# Changing a minibinder against a ParB-like nuclease domain protein

The target is a ParB-like nuclease domain-containing protein from Cytophagales, possibly just one domain of it.

Target sequence: MNLKAQLLELIKAEELDLLSSHKTLSLPVIERIYKKMRLNLRFGSIQVDKDIILNGHHRYLASRLANFPVDQVPGIKTAAKELIEWQNVELVEDDWDTEAKIRYLNKEDARYNDMSLEELLAKLDTIN

Starting binder, 89 residues: MDFKKLLEEAKEKAGGDKVKLRDYLLELLMELKEKVSKEEFKKFAKIMAEFLKELGYNVSENPDYGFIAVDFGKTDKGKSIDIDLYLKN

Predicted structure:
């Protein structure tokens, strides 16, 4: 079963305890985070306000799919808060991360997990 | 090092394109993290946050957890453009 189908099953089963504030999310972004979680890389906290995710939607979905913990911290919302039920969130195939963003995240993920960038890249090569 | 000048140069190179601005800032963050002390990096991060607030971007700061999140908004296709920056002492 592919990643999109697995996520849609999680949504259908109503096993997500937080709500989205985004109408669309990028499957390639979720997949990169999911693969890193399968390699036991830890990620920084997501930001929530009550039960609404303000920042970290891709990390949240990847964490639920991988059964891998991600901490929650209070965020500050300065704009109108949208509440989007997960069944109304579109999971798109378009990759939202630019090459610069991917490089930045790999460096930050390596640092957060106390490894060199080269070590992280080598680990990533072990899983497609 | 003149951090405000670096930010103005990134803005100028971006030419009003928020994806380009975000990417130029990521390159700058990566470069400065290697070149300056941790304390100077934290100063840059704060100056960047204020610079982006002044430009009208949504900046979220939580000093208790040591992070800065910048929301550049969405593209016409709904793509979120952001920077998440974790500052640990």
């Amino acid at each position: 079963m592919n990643l999109k189908a697995q996520l849609l099953e999680l949504i259908k089963a109503e096993e997500l305890d937080l709500l989205s504030s985004h109408k669309t999310l990028s499957l390639p972004v979720i997949e990169r985070i999911y693969k890193k979680m399968r390699l036991n890389l830890r990620f920084g906290s997501i930001q929530v306000d009550k039960d609404i995710i303000l920042n970290g939607h891709h990390r949240y979905l990847a964490s639920r799919l991988a059964n891998f913990p991600v901490d929650q911290v209070p965020g500050i919302k300065t704009a109108a808060k949208e509440l989007i039920e997960w069944q109304n969130v579109e999971l798109v195939e378009d990759d939202w991360d630019t090459e610069a963003k991917i490089r930045y995240l790999n460096k930050e993920d390596a640092r957060y997990n106390d490894m060199s960038l080269e070590e992280l890249l080598a680990k990533l090569d072990t899983i497609n | 090092m003149d951090f405000k000048k670096l930010l103005e140069e990134a803005k100028e190179k971006a030419g009003g394109d928020k994806v380009k601005l975000r990417d130029y800032l990521l390159e700058l963050l990566m470069e400065l993290k290697e070149k300056v002390s941790k304390e100077e990096f934290k100063k840059f991060a704060k100056i960047m946050a204020e610079f982006l607030k002044e430009l009208g971007y949504n900046v979220s700061e939580n000093p208790d957890y040591g992070f800065i999140a910048v929301d550049f908004g969405k593209t016409d296709k709904g793509k979120s453009i952001d920077i998440d920056l974790y500052l640990k002492n």

The site combines a helical face, including the target's Lys101, Arg103, Tyr104 and Glu108, with neighbouring Asn55, Arg59 and a loop carrying Asp94, Trp96 and Thr98. The binder meets it mainly with its second helix and its strands.

All structures and binding outcomes here are computational estimates, not measurements. Each variant is compared with the template, the best design so far, and replaces it only if predicted to bind better. Changed residues are the binder's; their partners are the target's.

## Lys33Tyr and Asp82Gln

Q: Helical Lys33 forms a salt bridge with Glu108, and Asp82, on the third strand, forms one with Lys101. Which binds more tightly, this variant or the template?

A: The template, as predicted. Tyr33 keeps the packing on Arg111 and Gln82 gains a hydrogen bond to Asn55, but both salt bridges disappear, probably outweighing that gain.

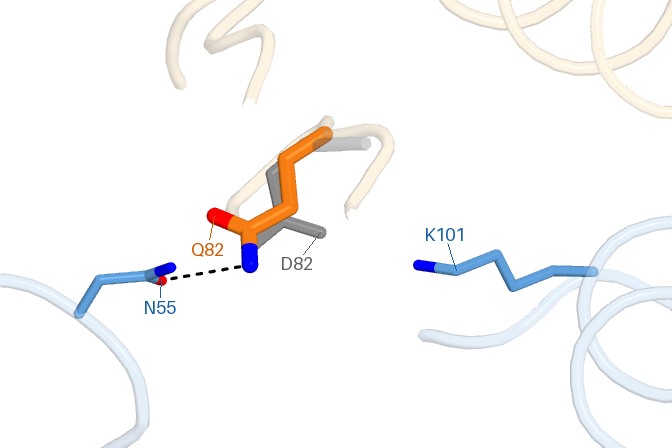
Asp82Gln beside target Asn55 and Lys101, with the old side chain gray, the new orange and target residues blue. Throughout, dashed lines are the polar contacts of just the one model drawn; a bond that most other predictions lack is treated as absent in the text.

## Ser60Pro and Lys79Pro

Q: Ser60 grazes Gln47 and Ile76; Lys79 pairs with Asp94 and rests on Trp96. Would two prolines be an upgrade?

A: No, a large predicted downgrade. Pro79 still touches Trp96 but loses the salt bridge. Both positions lie in strands, which proline, lacking a backbone NH, may distort.

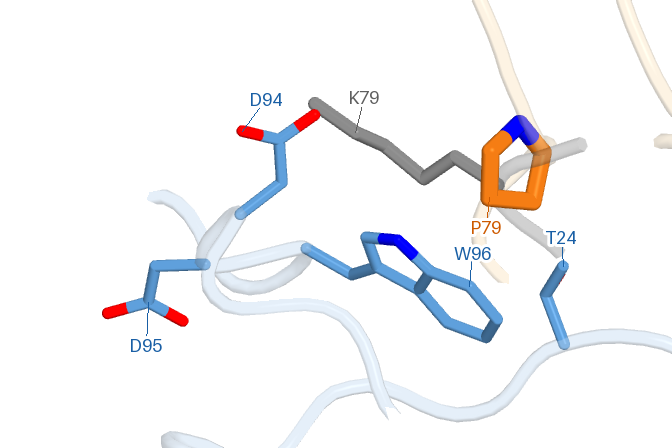
Lys79Pro near target Asp94, Asp95 and Trp96.

## Lys79Arg and Tyr86Arg

Q: Lys79 pairs with Asp94, while Tyr86 lies against Gly44 and hydrogen-bonds to Arg59 and the Ser45 backbone. Would two arginines tighten or loosen the grip?

A: Tighten it, by prediction, so this becomes the template. Arg79 retains Asp94 and Trp96. Arg86 retains Gly44 and Ser45 but brings like charge near Arg59. The contacts do not explain the gain.

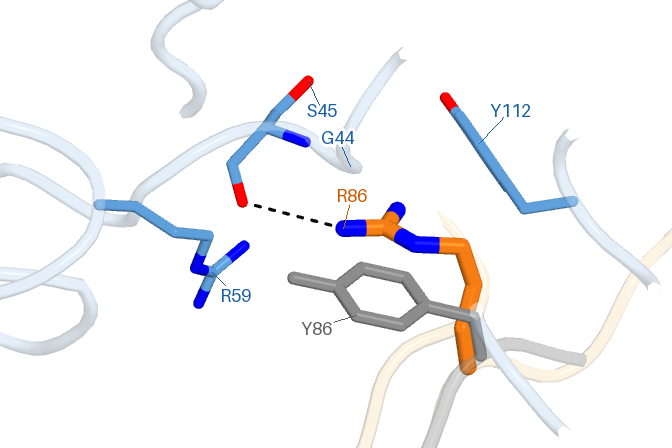
Tyr86Arg near target Gly44, Ser45 and Arg59.

## Lys33Arg and Asp84Glu

Q: Lys33 pairs with Glu108; Asp84, on the third strand, hydrogen-bonds to Asn55 and, through backbone, Tyr104. Do these changes enhance binding?

A: Yes, predicted binding improves, and the template takes both. Arg33 keeps Glu108 and packs against Arg111. Glu84 keeps its hydrogen bonds and forms a salt bridge with Arg59, which the template's Asp84 lacked. Longer reach with unchanged charge may help at either position.

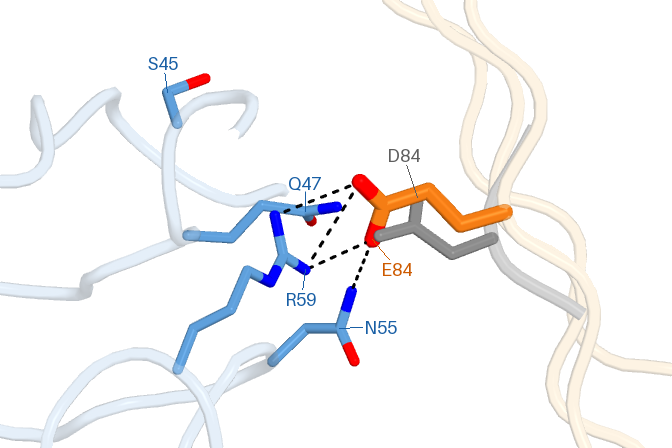
Asp84Glu near target Asn55 and Arg59.

## Arg33His and Glu61His

Q: Arg33 engages Glu108 and Arg111, whereas Glu61 only brushes Ile76. Which binds more tightly, the double histidine variant or the template?

A: The template is predicted to. His61 finds no steady partner. His33 still touches Arg111 but, shorter and mostly neutral, loses the Glu108 salt bridge, a likely cost.

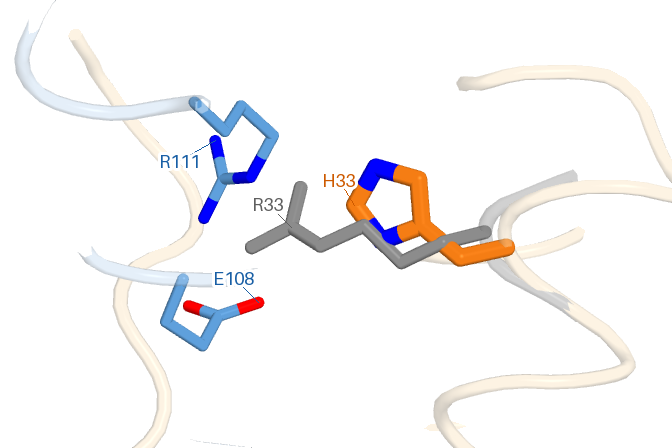
Arg33His beside target Glu108 and Arg111.

## Asp23Ser and Tyr65Ile

Q: Helical Asp23 hydrogen-bonds to Thr98 and sits against Ala100; loop residue Tyr65 covers Val73 and Pro74. Suppose both are swapped: is that an upgrade?

A: No, a steep computed downgrade. No reliable bound arrangement emerges, so new contacts are unknown. Losing either the carboxylate or the broad aromatic ring could be responsible.

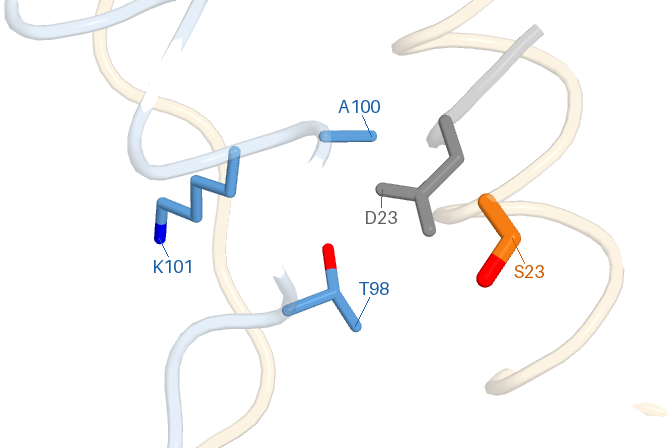
Asp23Ser near target Thr98, Ala100 and Lys101.

## Asp23Glu and Arg79Leu

Q: Asp23 touches Thr98 and Ala100, and Arg79 engages Asp94 and Trp96. Would these changes tighten or loosen the hold?

A: The prediction is a looser hold. Glu23 keeps Thr98 but leaves Ala100. Leu79 touches both old partners without a salt bridge, suggesting that hydrophobic contact cannot replace charge there, though the longer acid may also cost.

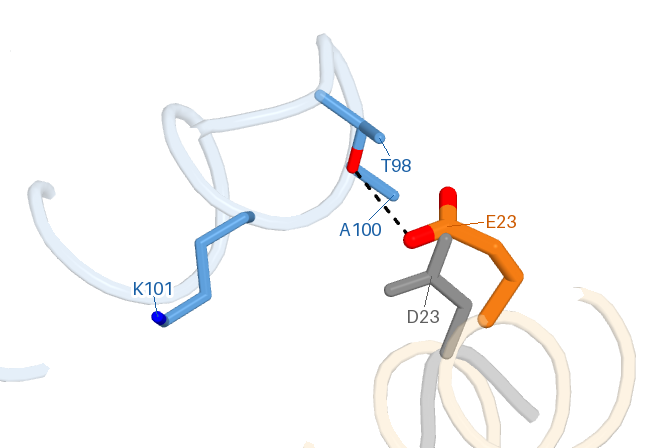
Asp23Glu near target Thr98 and Ala100.

## Leu26Tyr and Asn62Pro

Q: Helical Leu26 nestles against Lys101 and Tyr104; Asn62, on the first strand, skims Pro74. Does this variant enhance binding?

A: No, predicted binding falls sharply. Tyr26 keeps both partners, Pro62 has none, and binder Arg22, Ser80 and Arg86 lose packing. A crowding ring or a proline-strained strand might unsettle the fit.

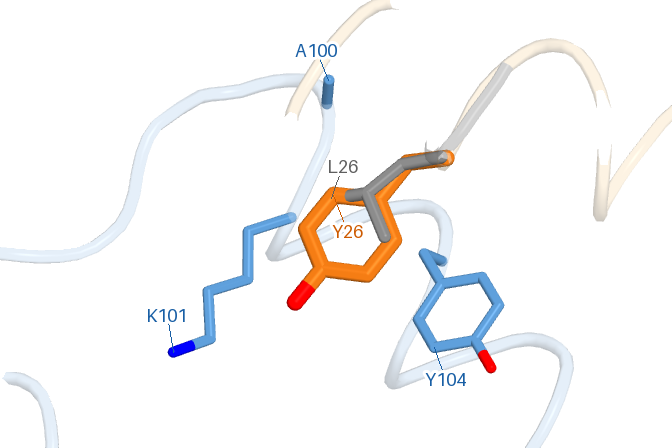
Leu26Tyr beside target Lys101 and Tyr104.

## Asp23Ser and Glu27Gln

Q: Asp23 hydrogen-bonds to Thr98, and Glu27, one turn along, pairs with Arg103. Is the variant or the template the tighter binder?

A: The template, by a wide predicted margin. The variant cannot be placed with confidence. Removing both acids plausibly weakens attraction to the positive patch around Lys101 and Arg103.

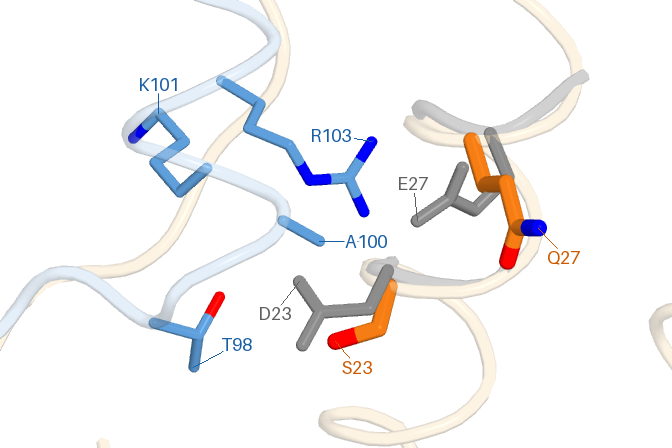
Asp23Ser and Glu27Gln, laid onto the earlier design's pose, near target Thr98 and Arg103.

## Gly78Trp and Arg86Thr

Q: On the third strand, Gly78 lightly touches Thr24 and Trp96, while Arg86 contacts Gly44 and Ser45. Would these swaps be an upgrade?

A: No, a major downgrade is predicted. Trp78 meets Trp96, but Thr86 only grazes Tyr112. The binder shifts, its Met30 leaving Arg103 and Lys107. Added bulk at 78 or lost reach at 86 could explain this.

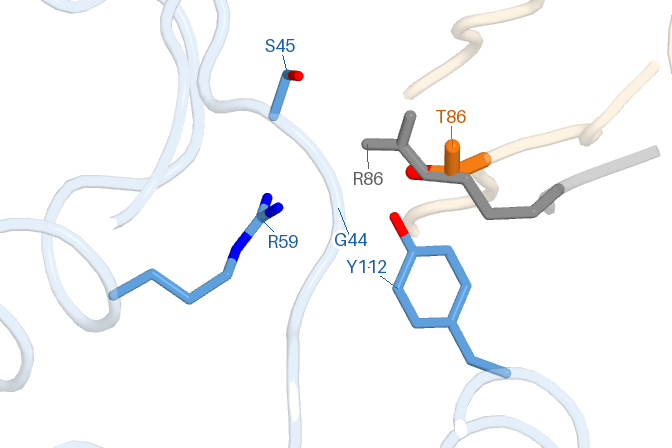
Arg86Thr near target Gly44, Ser45 and Tyr112.

## Asp82Gly and Glu84Arg

Q: Asp82 pairs with Lys101, and Glu84 with Arg59 while also bonding to Asn55. Do these changes tighten or loosen the grip?

A: They loosen it in the model. Both positions make only backbone hydrogen bonds, and Arg84 faces Arg59 with like charge. This positive surface apparently prefers acids.

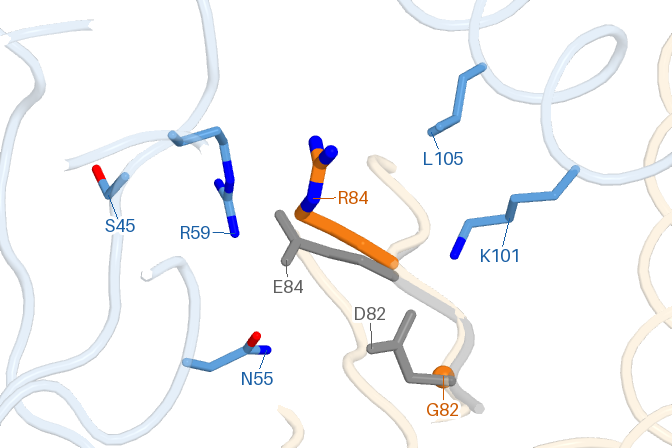
Glu84Arg and Asp82Gly near target Asn55, Arg59 and Lys101.

## Ser60Gln and Glu61Asp

Q: Ser60 skims Gln47, Ile76 and Thr78; its strand neighbour Glu61 brushes Ile76. Does this variant enhance binding?

A: No, predicted binding is about unaltered, and the template stays. Gln60 packs against Ile76 and hydrogen-bonds to its backbone, but Asp61 loses touch and binder Asn89 leaves Tyr112. Gains and losses may cancel.

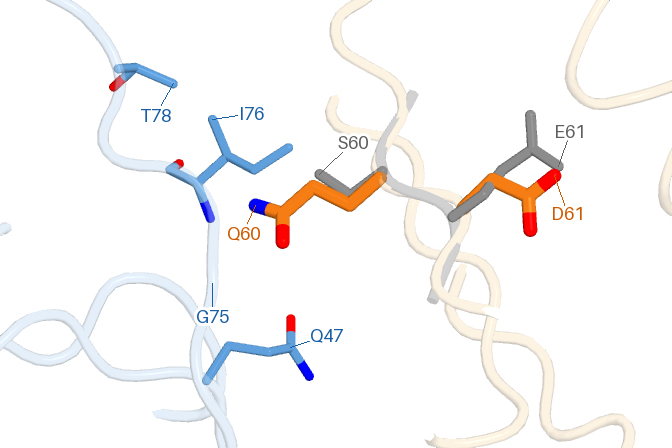
Ser60Gln and Glu61Asp near target Gln47, Ile76 and Thr78.

## Asp23Tyr and Glu27Asp

Q: Asp23 holds Thr98, and Glu27 reaches Arg103. Which binds more tightly, this variant or the template?

A: Predictions strongly favor the template. Neither new residue keeps a steady contact, and the binder moves, its Leu26 and Leu29 leaving Tyr104. Tyrosine may be too bulky, or aspartate too short for Arg103.

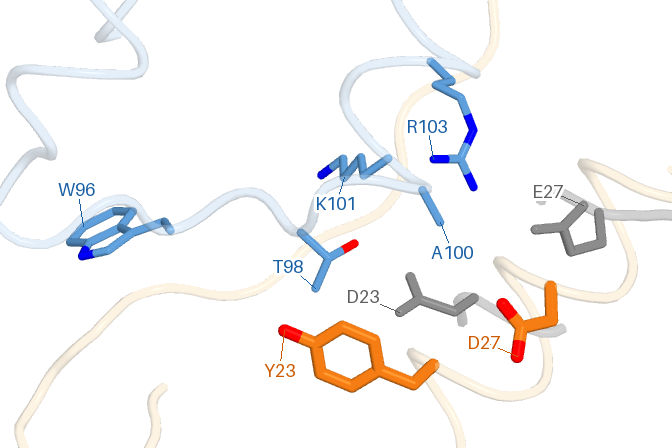
Asp23Tyr and Glu27Asp near target Thr98, Ala100 and Arg103.

## Val19Ile and Asp82Glu

Q: Helical Val19 just reaches Thr98, and Asp82 pairs with Lys101. Would lengthening both be an upgrade?

A: No, the prediction is more of a wash, so neither is kept. Ile19 remains peripheral and Glu82 preserves the salt bridge, suggesting that charge matters more than length at 82.

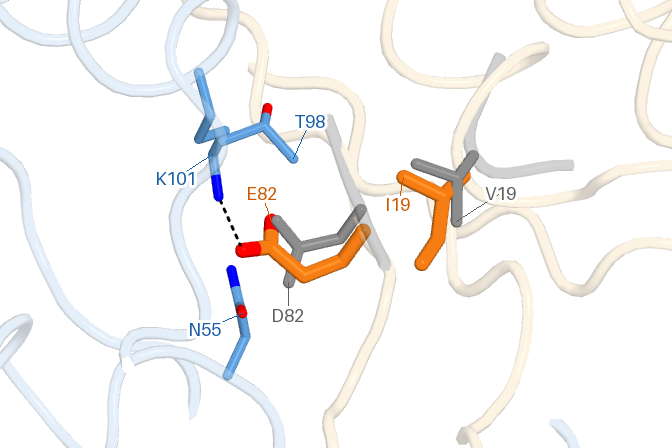
Asp82Glu and Val19Ile near target Thr98 and Lys101.

## Asp23Pro and Asn58Thr

Q: Asp23 hydrogen-bonds to Thr98, and Asn58, on the first strand, to Thr78. Would these changes tighten or loosen the hold?

A: Loosen it greatly, by prediction, leaving no trustworthy bound structure. Proline cannot supply aspartate's side-chain bond and may bend the helix; threonine might also fall short of Thr78.

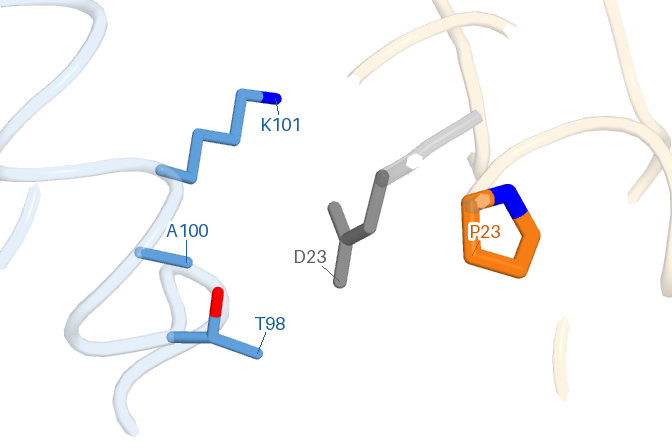
Asp23Pro near target Thr98, Ala100 and Lys101.

## Lys77Arg and Leu85Gln

Q: Loop residue Lys77 has no steady partner, and Leu85, on the third strand, grazes Tyr104 and Glu108. Does this variant enhance binding?

A: No, computed binding drops steeply. Arg77 brushes Trp96, Gln85 has no lasting contact, and binder Arg86 loses Gly44 and Ser45. Perhaps the hydrophobic leucine helps hold this strand in position.

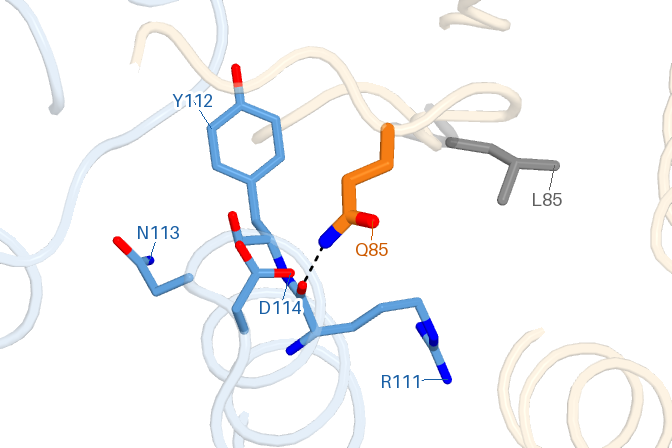
Leu85Gln near target Arg111 and Tyr112, with the old binder laid onto the new pose.

## Leu26Asn and Gly78Phe

Q: Leu26 lies against Lys101 and Tyr104, while Gly78 skims Thr24 and Trp96. Does the variant or the template bind more tightly?

A: The template, by a large computed margin; the variant's placement is uncertain. Polar asparagine probably suits Tyr104's ring poorly, and phenylalanine may not fit where glycine does.

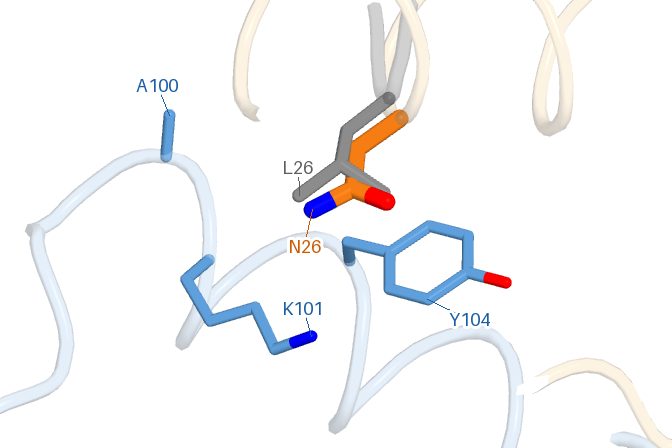
Leu26Asn beside target Lys101 and Tyr104.

## Arg33Glu and Gly78Met

Q: Arg33 pairs with Glu108 beside Arg111, and Gly78 lies close to Trp96. Suppose both change: is that an upgrade?

A: No, a predicted downgrade. Glu33 pairs with Arg111 but faces Glu108 with like charge. Met78 contacts Trp96 and Thr98, while binder Arg79 loses its Asp94 salt bridge. Either disturbance could outweigh the new contacts.

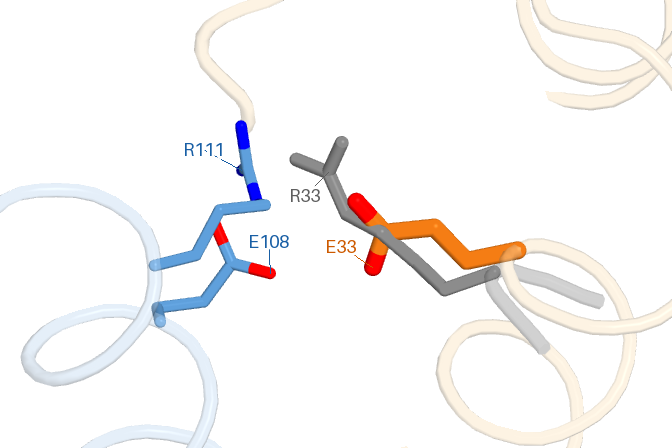
Arg33Glu beside target Glu108 and Arg111.

## What this target wants

The best design carries Lys33Arg, Lys79Arg, Asp84Glu and Tyr86Arg. It has a confidently modelled interface and is predicted to bind far better than the start.

Final sequence: MDFKKLLEEAKEKAGGDKVKLRDYLLELLMELREKVSKEEFKKFAKIMAEFLKELGYNVSENPDYGFIAVDFGKTDKGRSIDIELRLKN

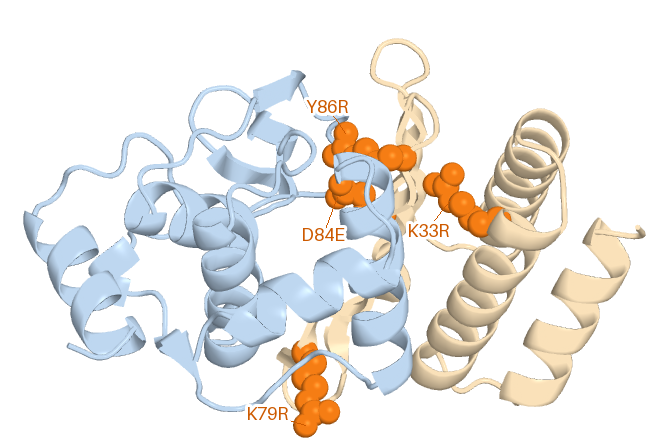
The final complex, with the target pale blue, the binder pale orange and side chains differing from the start as orange spheres.

Changes come in pairs, so preferences at single positions remain inferences. On the binder's helix, predictions favor Asp23 against Thr98, Glu27 reaching Arg103, and a long positive side chain at 33 for Glu108. Hydrophobic Leu26, Leu29 and Met30 cover the target's Tyr104.

Along the third strand, they favor charges matched to the target: arginine at 79 for Asp94, either acid at 82 for Lys101, and glutamate at 84 for Arg59. Binder Arg86 reaches Gly44 and Ser45, with hydrophobic Leu85 beside it. Elsewhere, binder Asn58 bonds to Thr78, while its aromatic Tyr65 and Phe67 rest on Val73.

The predictions argue against removing or reversing these paired charges, replacing Asp23 or Leu26, enlarging Gly78, and putting proline into the binding helix or strands.